The target is a bacterial transcriptional regulator of the PadR family: MAEAISTQLKKGVLDLCVLALLDQGDNYAYEIAGALAQAVDMGEGTIYPLMRRLQQDGYVSTYLQESPSGPPRKYYRITPAGQASLSQQKQEWRQFSGAVSRLLGGNDEQV

The starting antibody Fv, with its heavy chain (HC) and light chain (LC) each numbered sequentially, is: VH: QVQLVQSGAEVKKPGASVKVSCKAFGYTFTLSYMHWVRQAPGQGLEWVGWIFPVTGKTNYAQKFQGRVTMTRDTSISTAYMELSRLRSDDTAVYYCARKNDEDDSLDIWGQGTMVTVSS VL: DIQMTQSPSSVSASVGDRVTIACRASESFDEYLNWYQQRPGKAPQLLIYAASKLQSGVPSRFSGSGSGTDFTLTINSLQPEDFATYYCQQRYGGTYTFGGGTKLEIK

Modelled complex:
Amino acid sequence: MAEAISTQLKKGVLDLCVLALLDQGDNYAYEIAGALAQAVDMGEGTIYPLMRRLQQDGYVSTYLQESPSGPPRKYYRITPAGQASLSQQKQEWRQFSGAVSRLLGGNDEQV
Amino acid sequence: QVQLVQSGAEVKKPGASVKVSCKAFGYTFTLSYMHWVRQAPGQGLEWVGWIFPVTGKTNYAQKFQGRVTMTRDTSISTAYMELSRLRSDDTAVYYCARKNDEDDSLDIWGQGTMVTVSS
Amino acid sequence: DIQMTQSPSSVSASVGDRVTIACRASESFDEYLNWYQQRPGKAPQLLIYAASKLQSGVPSRFSGSGSGTDFTLTINSLQPEDFATYYCQQRYGGTYTFGGGTKLEIK
């Protein structure tokens, strides 16, 4: 069974997935990468460039959180602009994925 | 069919702890946030917190910070909420509820677990 | 945290009536407001999500509207099964907040 999704397909949704996770709560990049790896089989290798891009685009902000037992961690927070972008991207994804699914199997009424 | 089935009613004394379970059926347990919401007798709904099962990350309402612990066992699709140092005003029905995949709504609810705290 | 205020706290109405329930948030948010119905002795059930979208299986006599801080739930042509308590709910950041509820009773 091919559980791996091609890199080309995954790149189209990576920003959406990160923004969706941050919309539910602030987080740091390593945990986000772990969640993406487990949820959608995405590699960890590009998480920091992606987070940098989202920050540069104004979709996330950062802060340091003190840790009682270790060094401070850099946390990411979705911004209002990021929330608006997430909302728009979710709508686009639904439209796109629906259209693709219909073309791939739109006349098939049986399993 | 999607459903959440919770553990049975509990009676506890002040100062004790209670752990309520919520078993999920019919969907991918790991990919949907699980929420806990309580309702004291005759009162409204009060959000307690959520857990994201794939990572175990939690977020608790400030009121419960330090007293609540949410965990899960992904091998049996079960979420848990433990509330410690119980007080009489913790008497409530405790619900688990799944976050909808598409939005922030809670679309599937467990049947509720009555927790009674009395001396 | 967001404060959610529902009004009225209770309403008496007859079958066939049109009933409107209000929910006000302490801060302005344009989306993510949800409505739940809770019948006596039962768990809450999702009724309306994203302020105005009906959950699957919800009769068309229910509708939601509003934006910013002010939202309404409307029941057109009230039916006997609609006597319940209704809650609004919204998320801000990682925090979820419910309104105090509106109990709808048969007159």

Every structure and outcome here reflects how a prediction model sees the interface, and none is a laboratory measurement.

## Trial 1: HC 99

What happens when HC K99L replaces a CDR-H3 lysine with leucine?

Prediction: The variant is a poorer predicted binder than the starting design, which is kept. HC K99 rests against target Q24, but with leucine the model cannot place the antibody reliably, so there are no new contacts to explain the loss.

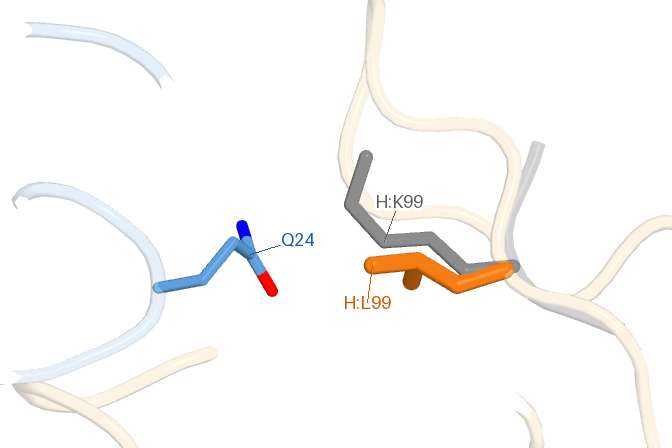
HC K99L is overlaid on the earlier pose beside target Q24, with the old side chain gray, the new one orange and the target blue. Only one of the repeated predictions is pictured each time, with dashes for its possible hydrogen bonds; the text goes by what most predictions agree on, which may be fewer bonds.

## Trial 2: LC 94

How does LC G94L, which adds a side chain in CDR-L3, fare?

Prediction: The calculation disfavors it, and glycine stays. LC G94 only grazes target Q24, and the leucine variant has no dependable binding arrangement. The loop may lack room for leucine, or need a backbone shape that glycine adopts more easily.

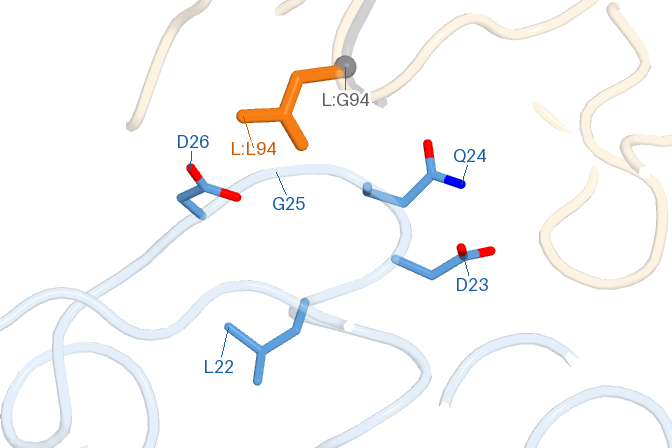
LC G94L is overlaid on the earlier pose near target L22, D23, Q24, G25 and D26.

## Trial 3: HC 55 and 104

What does the pair HC T55V/D104P do?

Prediction: It is expected to give a weaker binder and is dropped. HC T55 lies against target A35, while HC D104 hydrogen-bonds to target Q24 despite the like charge of target D23 nearby. The variant's placement is uncertain. Proline cannot make that side-chain bond and restricts the backbone, but neither edit can be blamed alone.

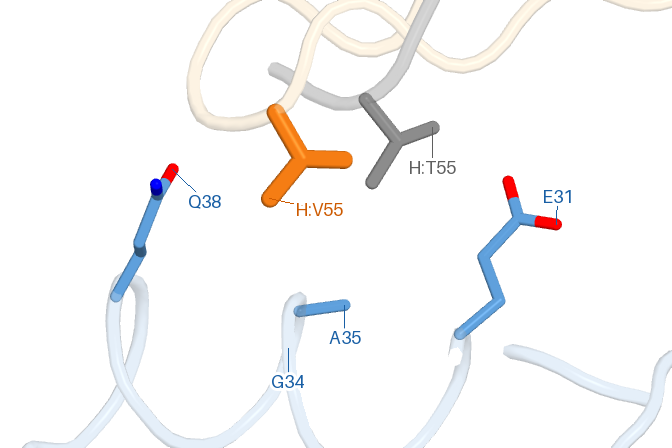
HC T55V is shown with target E31, G34, A35 and Q38.

## Trial 4: HC 99 and 102

How does the design respond to HC K99R/E102F, both in CDR-H3?

Prediction: This is a poorer predicted binder, so the starting design remains. Beforehand, HC K99 touches target Q24, and HC E102 forms a salt bridge with target R94 and backbone hydrogen bonds to target K90 and R94. Afterward, no reliable complex emerges, and this trial alone cannot separate the edits.

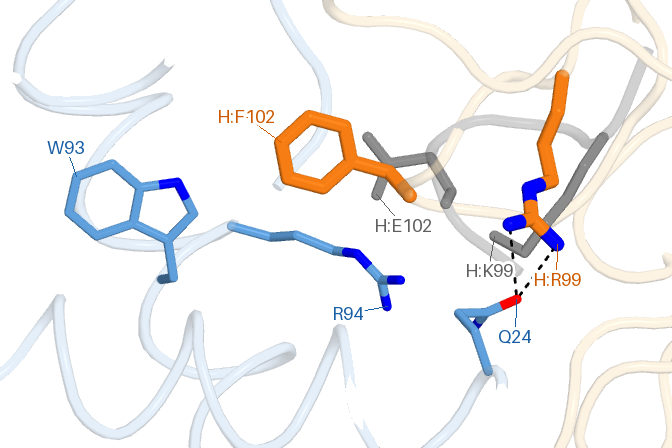
HC K99R/E102F is shown with target Q24, W93 and R94.

## Trial 5: HC 102

What if HC E102F is made on its own?

Prediction: It is a better predicted binder and becomes the best design so far. The salt bridge and backbone bond to target R94 disappear, but phenylalanine packs against that arginine and keeps the backbone bond to target K90. Arginine offers a long chain and a flat end group, which may suit an aromatic ring. The comparison also points to HC K99R as the liability in trial 4.

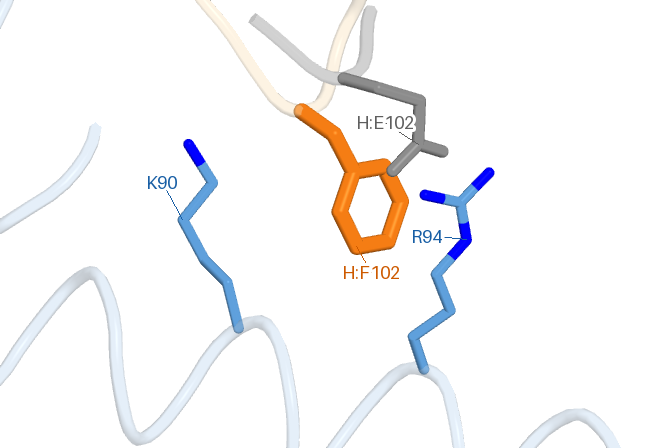
HC E102F appears beside target K90 and R94.

## Trial 6: HC 33

With HC F102 carried forward, what comes of HC Y33N in CDR-H1?

Prediction: A much weaker binder is expected, and tyrosine is retained. HC Y33 presses against target Q24, whereas the asparagine variant cannot be positioned with confidence. A short polar side chain probably cannot replace the ring's broad surface.

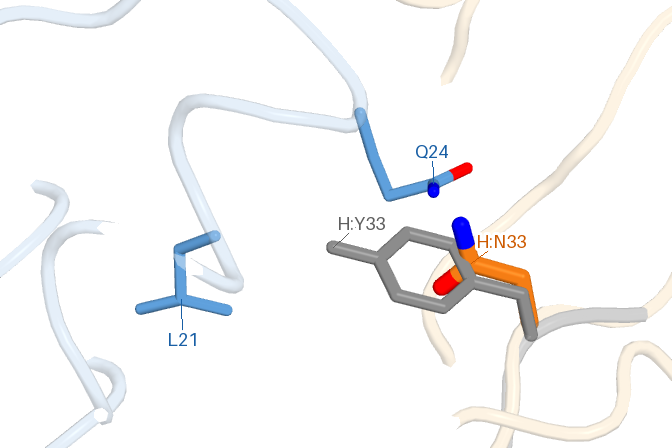
HC Y33N is overlaid on the earlier pose with target L21 and Q24.

## Trial 7: HC 55 and 99

Where does the combination HC T55I/K99L rank?

Prediction: The calculation favors it, and both edits are carried forward. HC I55 keeps threonine's contact with target A35 and also reaches target E31, while HC L99 only brushes target Q24. Elsewhere, HC K57 gains a salt bridge with target E31, and HC D101 gains a hydrogen bond to target Q24 and a backbone bond to target K90.

Isoleucine plausibly covers more of the target helix. However, HC T55I is not tested alone, and HC K99L was disfavored in a different background, so the credit belongs to the pair.

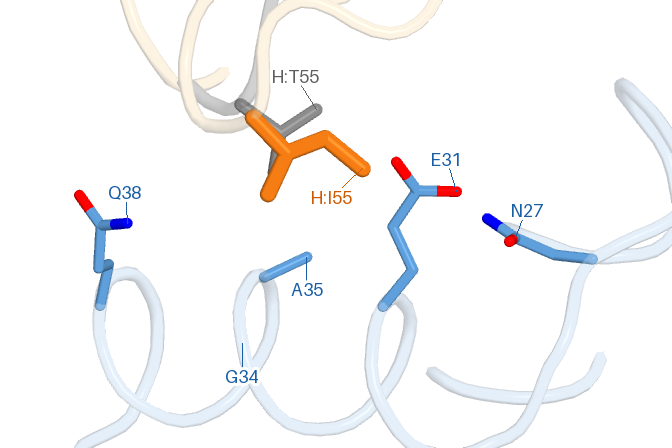
HC T55I is shown among target N27, E31, G34, A35 and Q38.

## Trial 8: HC 55

What follows when HC I55N puts a polar side chain at this CDR-H2 position?

Prediction: The result is a far poorer predicted binder, so isoleucine stays. HC I55 lies across target E31 and A35, and asparagine leaves the model without a trustworthy complex. The two side chains are broadly similar in size, which suggests that nonpolar character matters here.

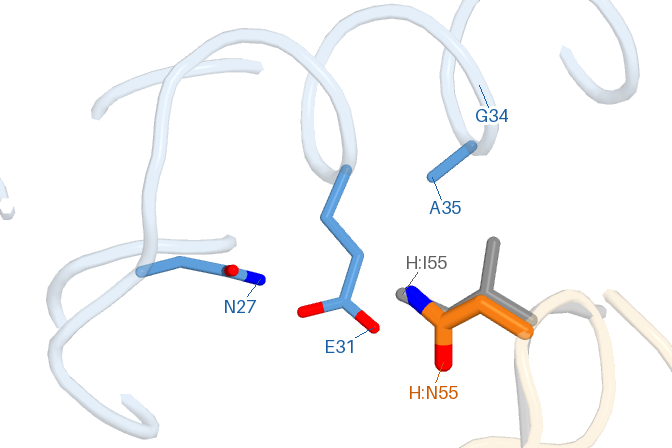
HC I55N is overlaid on the earlier pose near target N27, E31, G34 and A35.

## Trial 9: HC 101 and LC 91

What is the effect of replacing two charged residues through HC D101F/LC R91N?

Prediction: The pair is strongly disfavored by the calculation and is set aside. HC D101 bonds to target Q24 and, through the backbone, to target K90. LC R91 holds target D23 by a salt bridge, packing and a hydrogen bond to its backbone. The variant yields no reliable contacts. Losing the hold on target D23 is a plausible cause, though either edit could contribute.

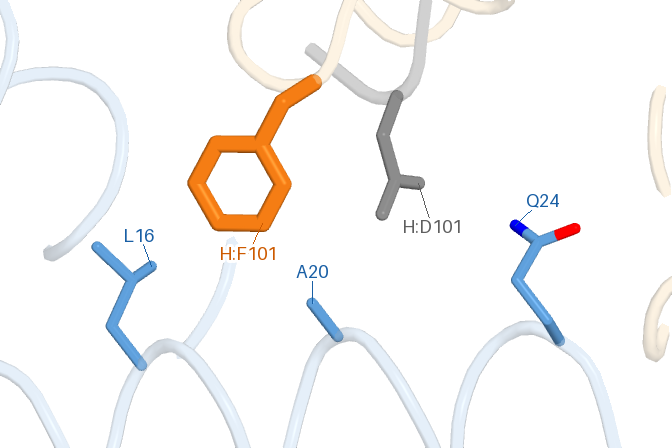
HC D101F is shown with target L16, A20 and Q24.

## Trial 10: HC 57 and 104

How does HC K57L/D104Y compare with the best design so far?

Prediction: It is expected to be a much weaker binder, and neither edit is kept. HC K57 packs against target N27 and forms a salt bridge with target E31, but leucine scarcely reaches either. HC Y104 trades aspartate's bond to target Q24 for bonds to target D23 and K90, and rests against D23.

HC V54 also loses its contacts with target A35 and Q38, and HC D101 its bond to target Q24. The tyrosine's new contacts apparently cannot offset these scattered losses.

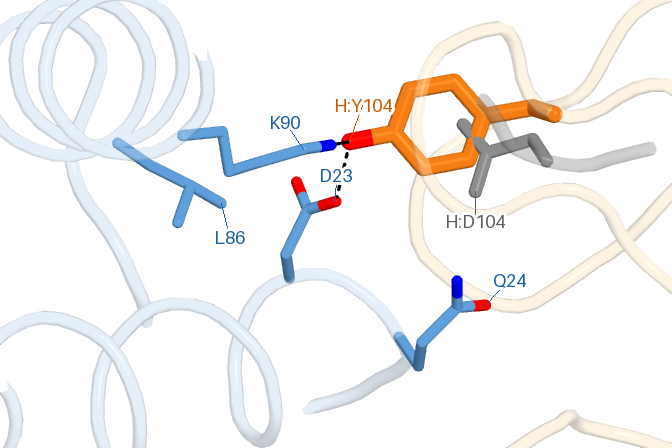
HC D104Y appears with target D23, Q24, L86 and K90.

## Trial 11: LC 96

What does shortening a CDR-L3 side chain through LC Y96T do?

Prediction: Predicted binding is about the same, and the design keeps tyrosine. The hydrogen bond from LC Y96 to target Q24 is lost, and threonine makes no consistent contact. LC R91 now leans against target Q24, which may compensate.

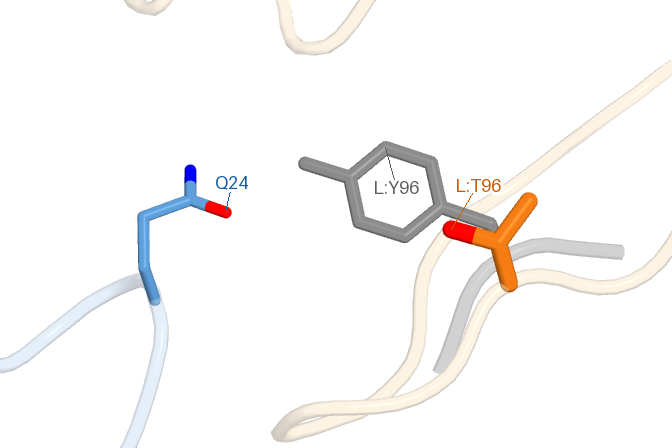
LC Y96T is shown beside target Q24.

## Trial 12: LC 32

What happens when LC Y32F removes a hydroxyl group from CDR-L1?

Prediction: The variant is a poorer predicted binder and is not adopted. LC Y32 just skims target S87, while phenylalanine has no lasting contact. LC K53 also ends up near target R94, and repulsion between these positive charges may contribute.

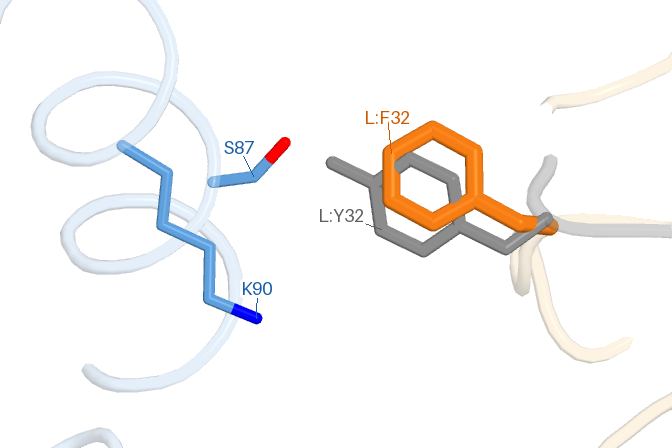
LC Y32F is shown with target S87 and K90.

## Trial 13: HC 101

How does HC D101L, exchanging aspartate for leucine in CDR-H3, turn out?

Prediction: A stronger binder is expected, and the edit joins the best design so far. Leucine gives up the hydrogen bond to target Q24, packs against target A20 and Q24, and preserves the backbone bond to target K90. HC Y33 gains contact with target L21 and HC F102 regains a backbone bond to target K90, although HC V54 loses one to target Q38. This patch of helix seems to suit nonpolar packing better than a charged group.

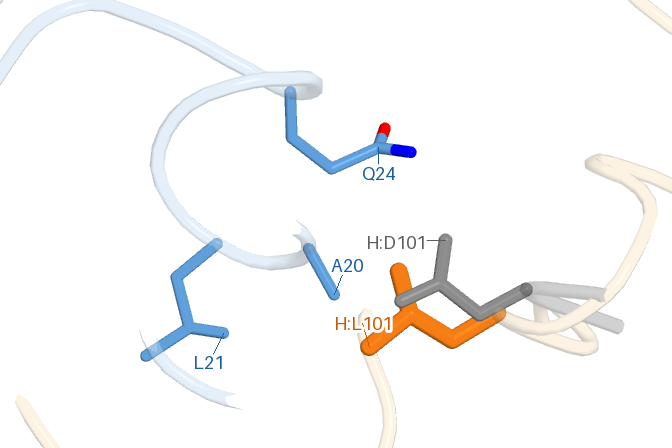
HC D101L appears with target A20, L21 and Q24.

## Trial 14: LC 91

With HC L101 in place, what does LC R91N do by itself?

Prediction: The calculation strongly disfavors it, and arginine remains. LC R91 engages both the charge and the backbone of target D23, and without it the model finds no convincing arrangement. Asparagine probably lacks the necessary reach and positive charge. This edit could therefore account for much of the loss in trial 9.

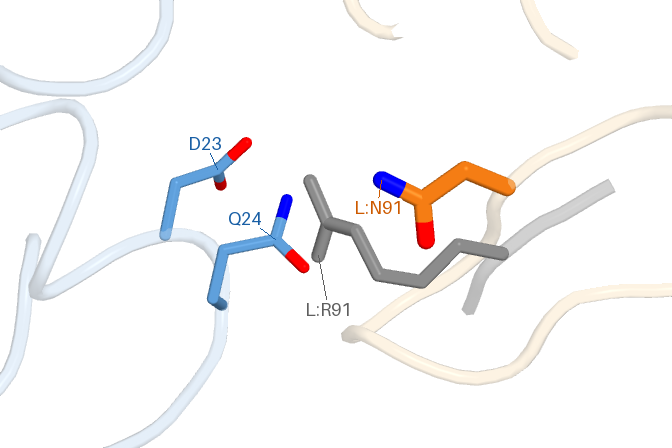
LC R91N is shown with target D23 and Q24.

## Trial 15: HC 101

What changes when HC L101F introduces an aromatic ring?

Prediction: It gives a poorer predicted binder, so leucine stays. Phenylalanine keeps leucine's contacts with target A20, Q24 and K90 and adds target L21, but neighboring HC F102 loses its backbone bond to target K90. The bulkier ring may nudge the loop out of position, so touching more of the target need not help.

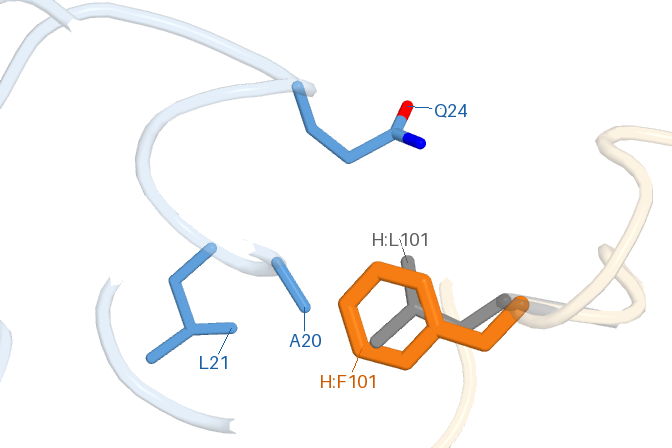
HC L101F appears beside target A20, L21 and Q24.

## Trial 16: HC 33

How does leucine compare with tyrosine in HC Y33L?

Prediction: The variant is expected to be a far weaker binder and is dropped. HC Y33 spans target L21 and Q24, whereas leucine reaches only Q24, and the antibody shifts. HC V54, I55 and K57 lose their packing against target Q38, A35 and N27, respectively. HC L101 and F102 pick up target L21 and L16, while LC R91 approaches the like charge of target K90. Together with trial 6, this suggests that tyrosine helps set the antibody's orientation.

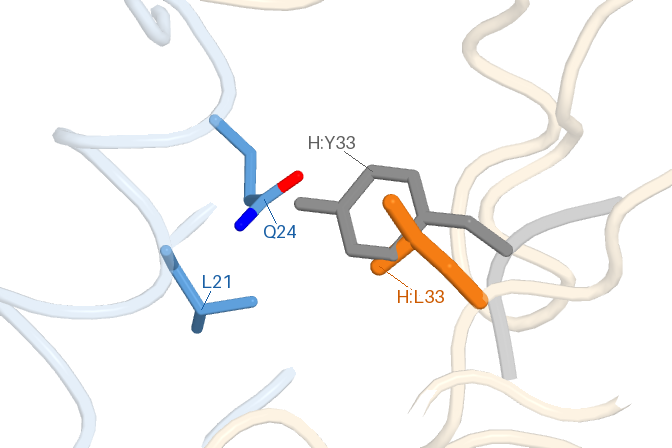
HC Y33L is shown with target L21 and Q24.

## What the predictions favor

The best design overall comes from trial 13 and carries HC T55I/K99L/D101L/E102F. It is a far better predicted binder than the start, with a confidently modelled interface.

Its sequence is: VH: QVQLVQSGAEVKKPGASVKVSCKAFGYTFTLSYMHWVRQAPGQGLEWVGWIFPVIGKTNYAQKFQGRVTMTRDTSISTAYMELSRLRSDDTAVYYCARLNLFDDSLDIWGQGTMVTVSS VL: DIQMTQSPSSVSASVGDRVTIACRASESFDEYLNWYQQRPGKAPQLLIYAASKLQSGVPSRFSGSGSGTDFTLTINSLQPEDFATYYCQQRYGGTYTFGGGTKLEIK

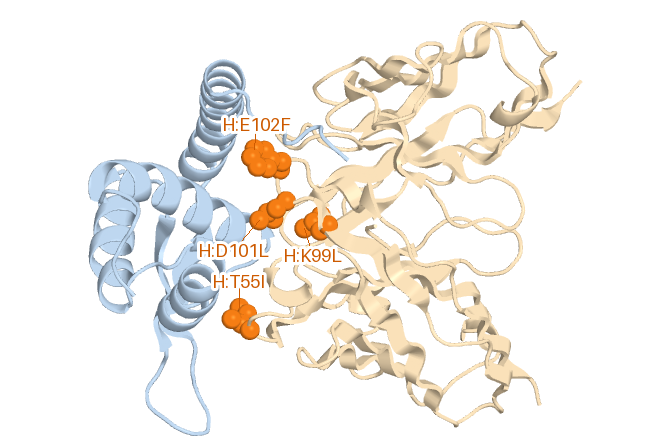
The whole final complex is shown with the target pale blue, the binder pale orange and the side chains that differ from the start as orange spheres.

The predictions favor well-fitted nonpolar side chains against this target's helices: isoleucine at HC 55 over target E31 and A35, leucine at HC 101 over target A20 and Q24, and phenylalanine at HC 102 against target K90, W93 and R94. They also favor tyrosine at HC 33 across target L21 and Q24. HC L31, W50, F52 and V54 add packing, though no trial varies them, and leucine at HC 99 is favored only alongside other edits.

Among polar contacts, the clearest preference is for arginine at LC 91, paired with target D23. The backbone bonds from HC 101 and 102 to target K90 also look worth preserving. So do HC K57, beside target D26 and N27, and HC D104, bonded to target Q24, although the evidence for these two comes only from paired edits. The hydrogen bond from LC Y96 appears dispensable.

The calculations argue against shrinking HC Y33, placing asparagine at HC 55 or LC 91, using arginine at HC 99, enlarging HC L101 or LC G94, and removing the hydroxyl of LC Y32.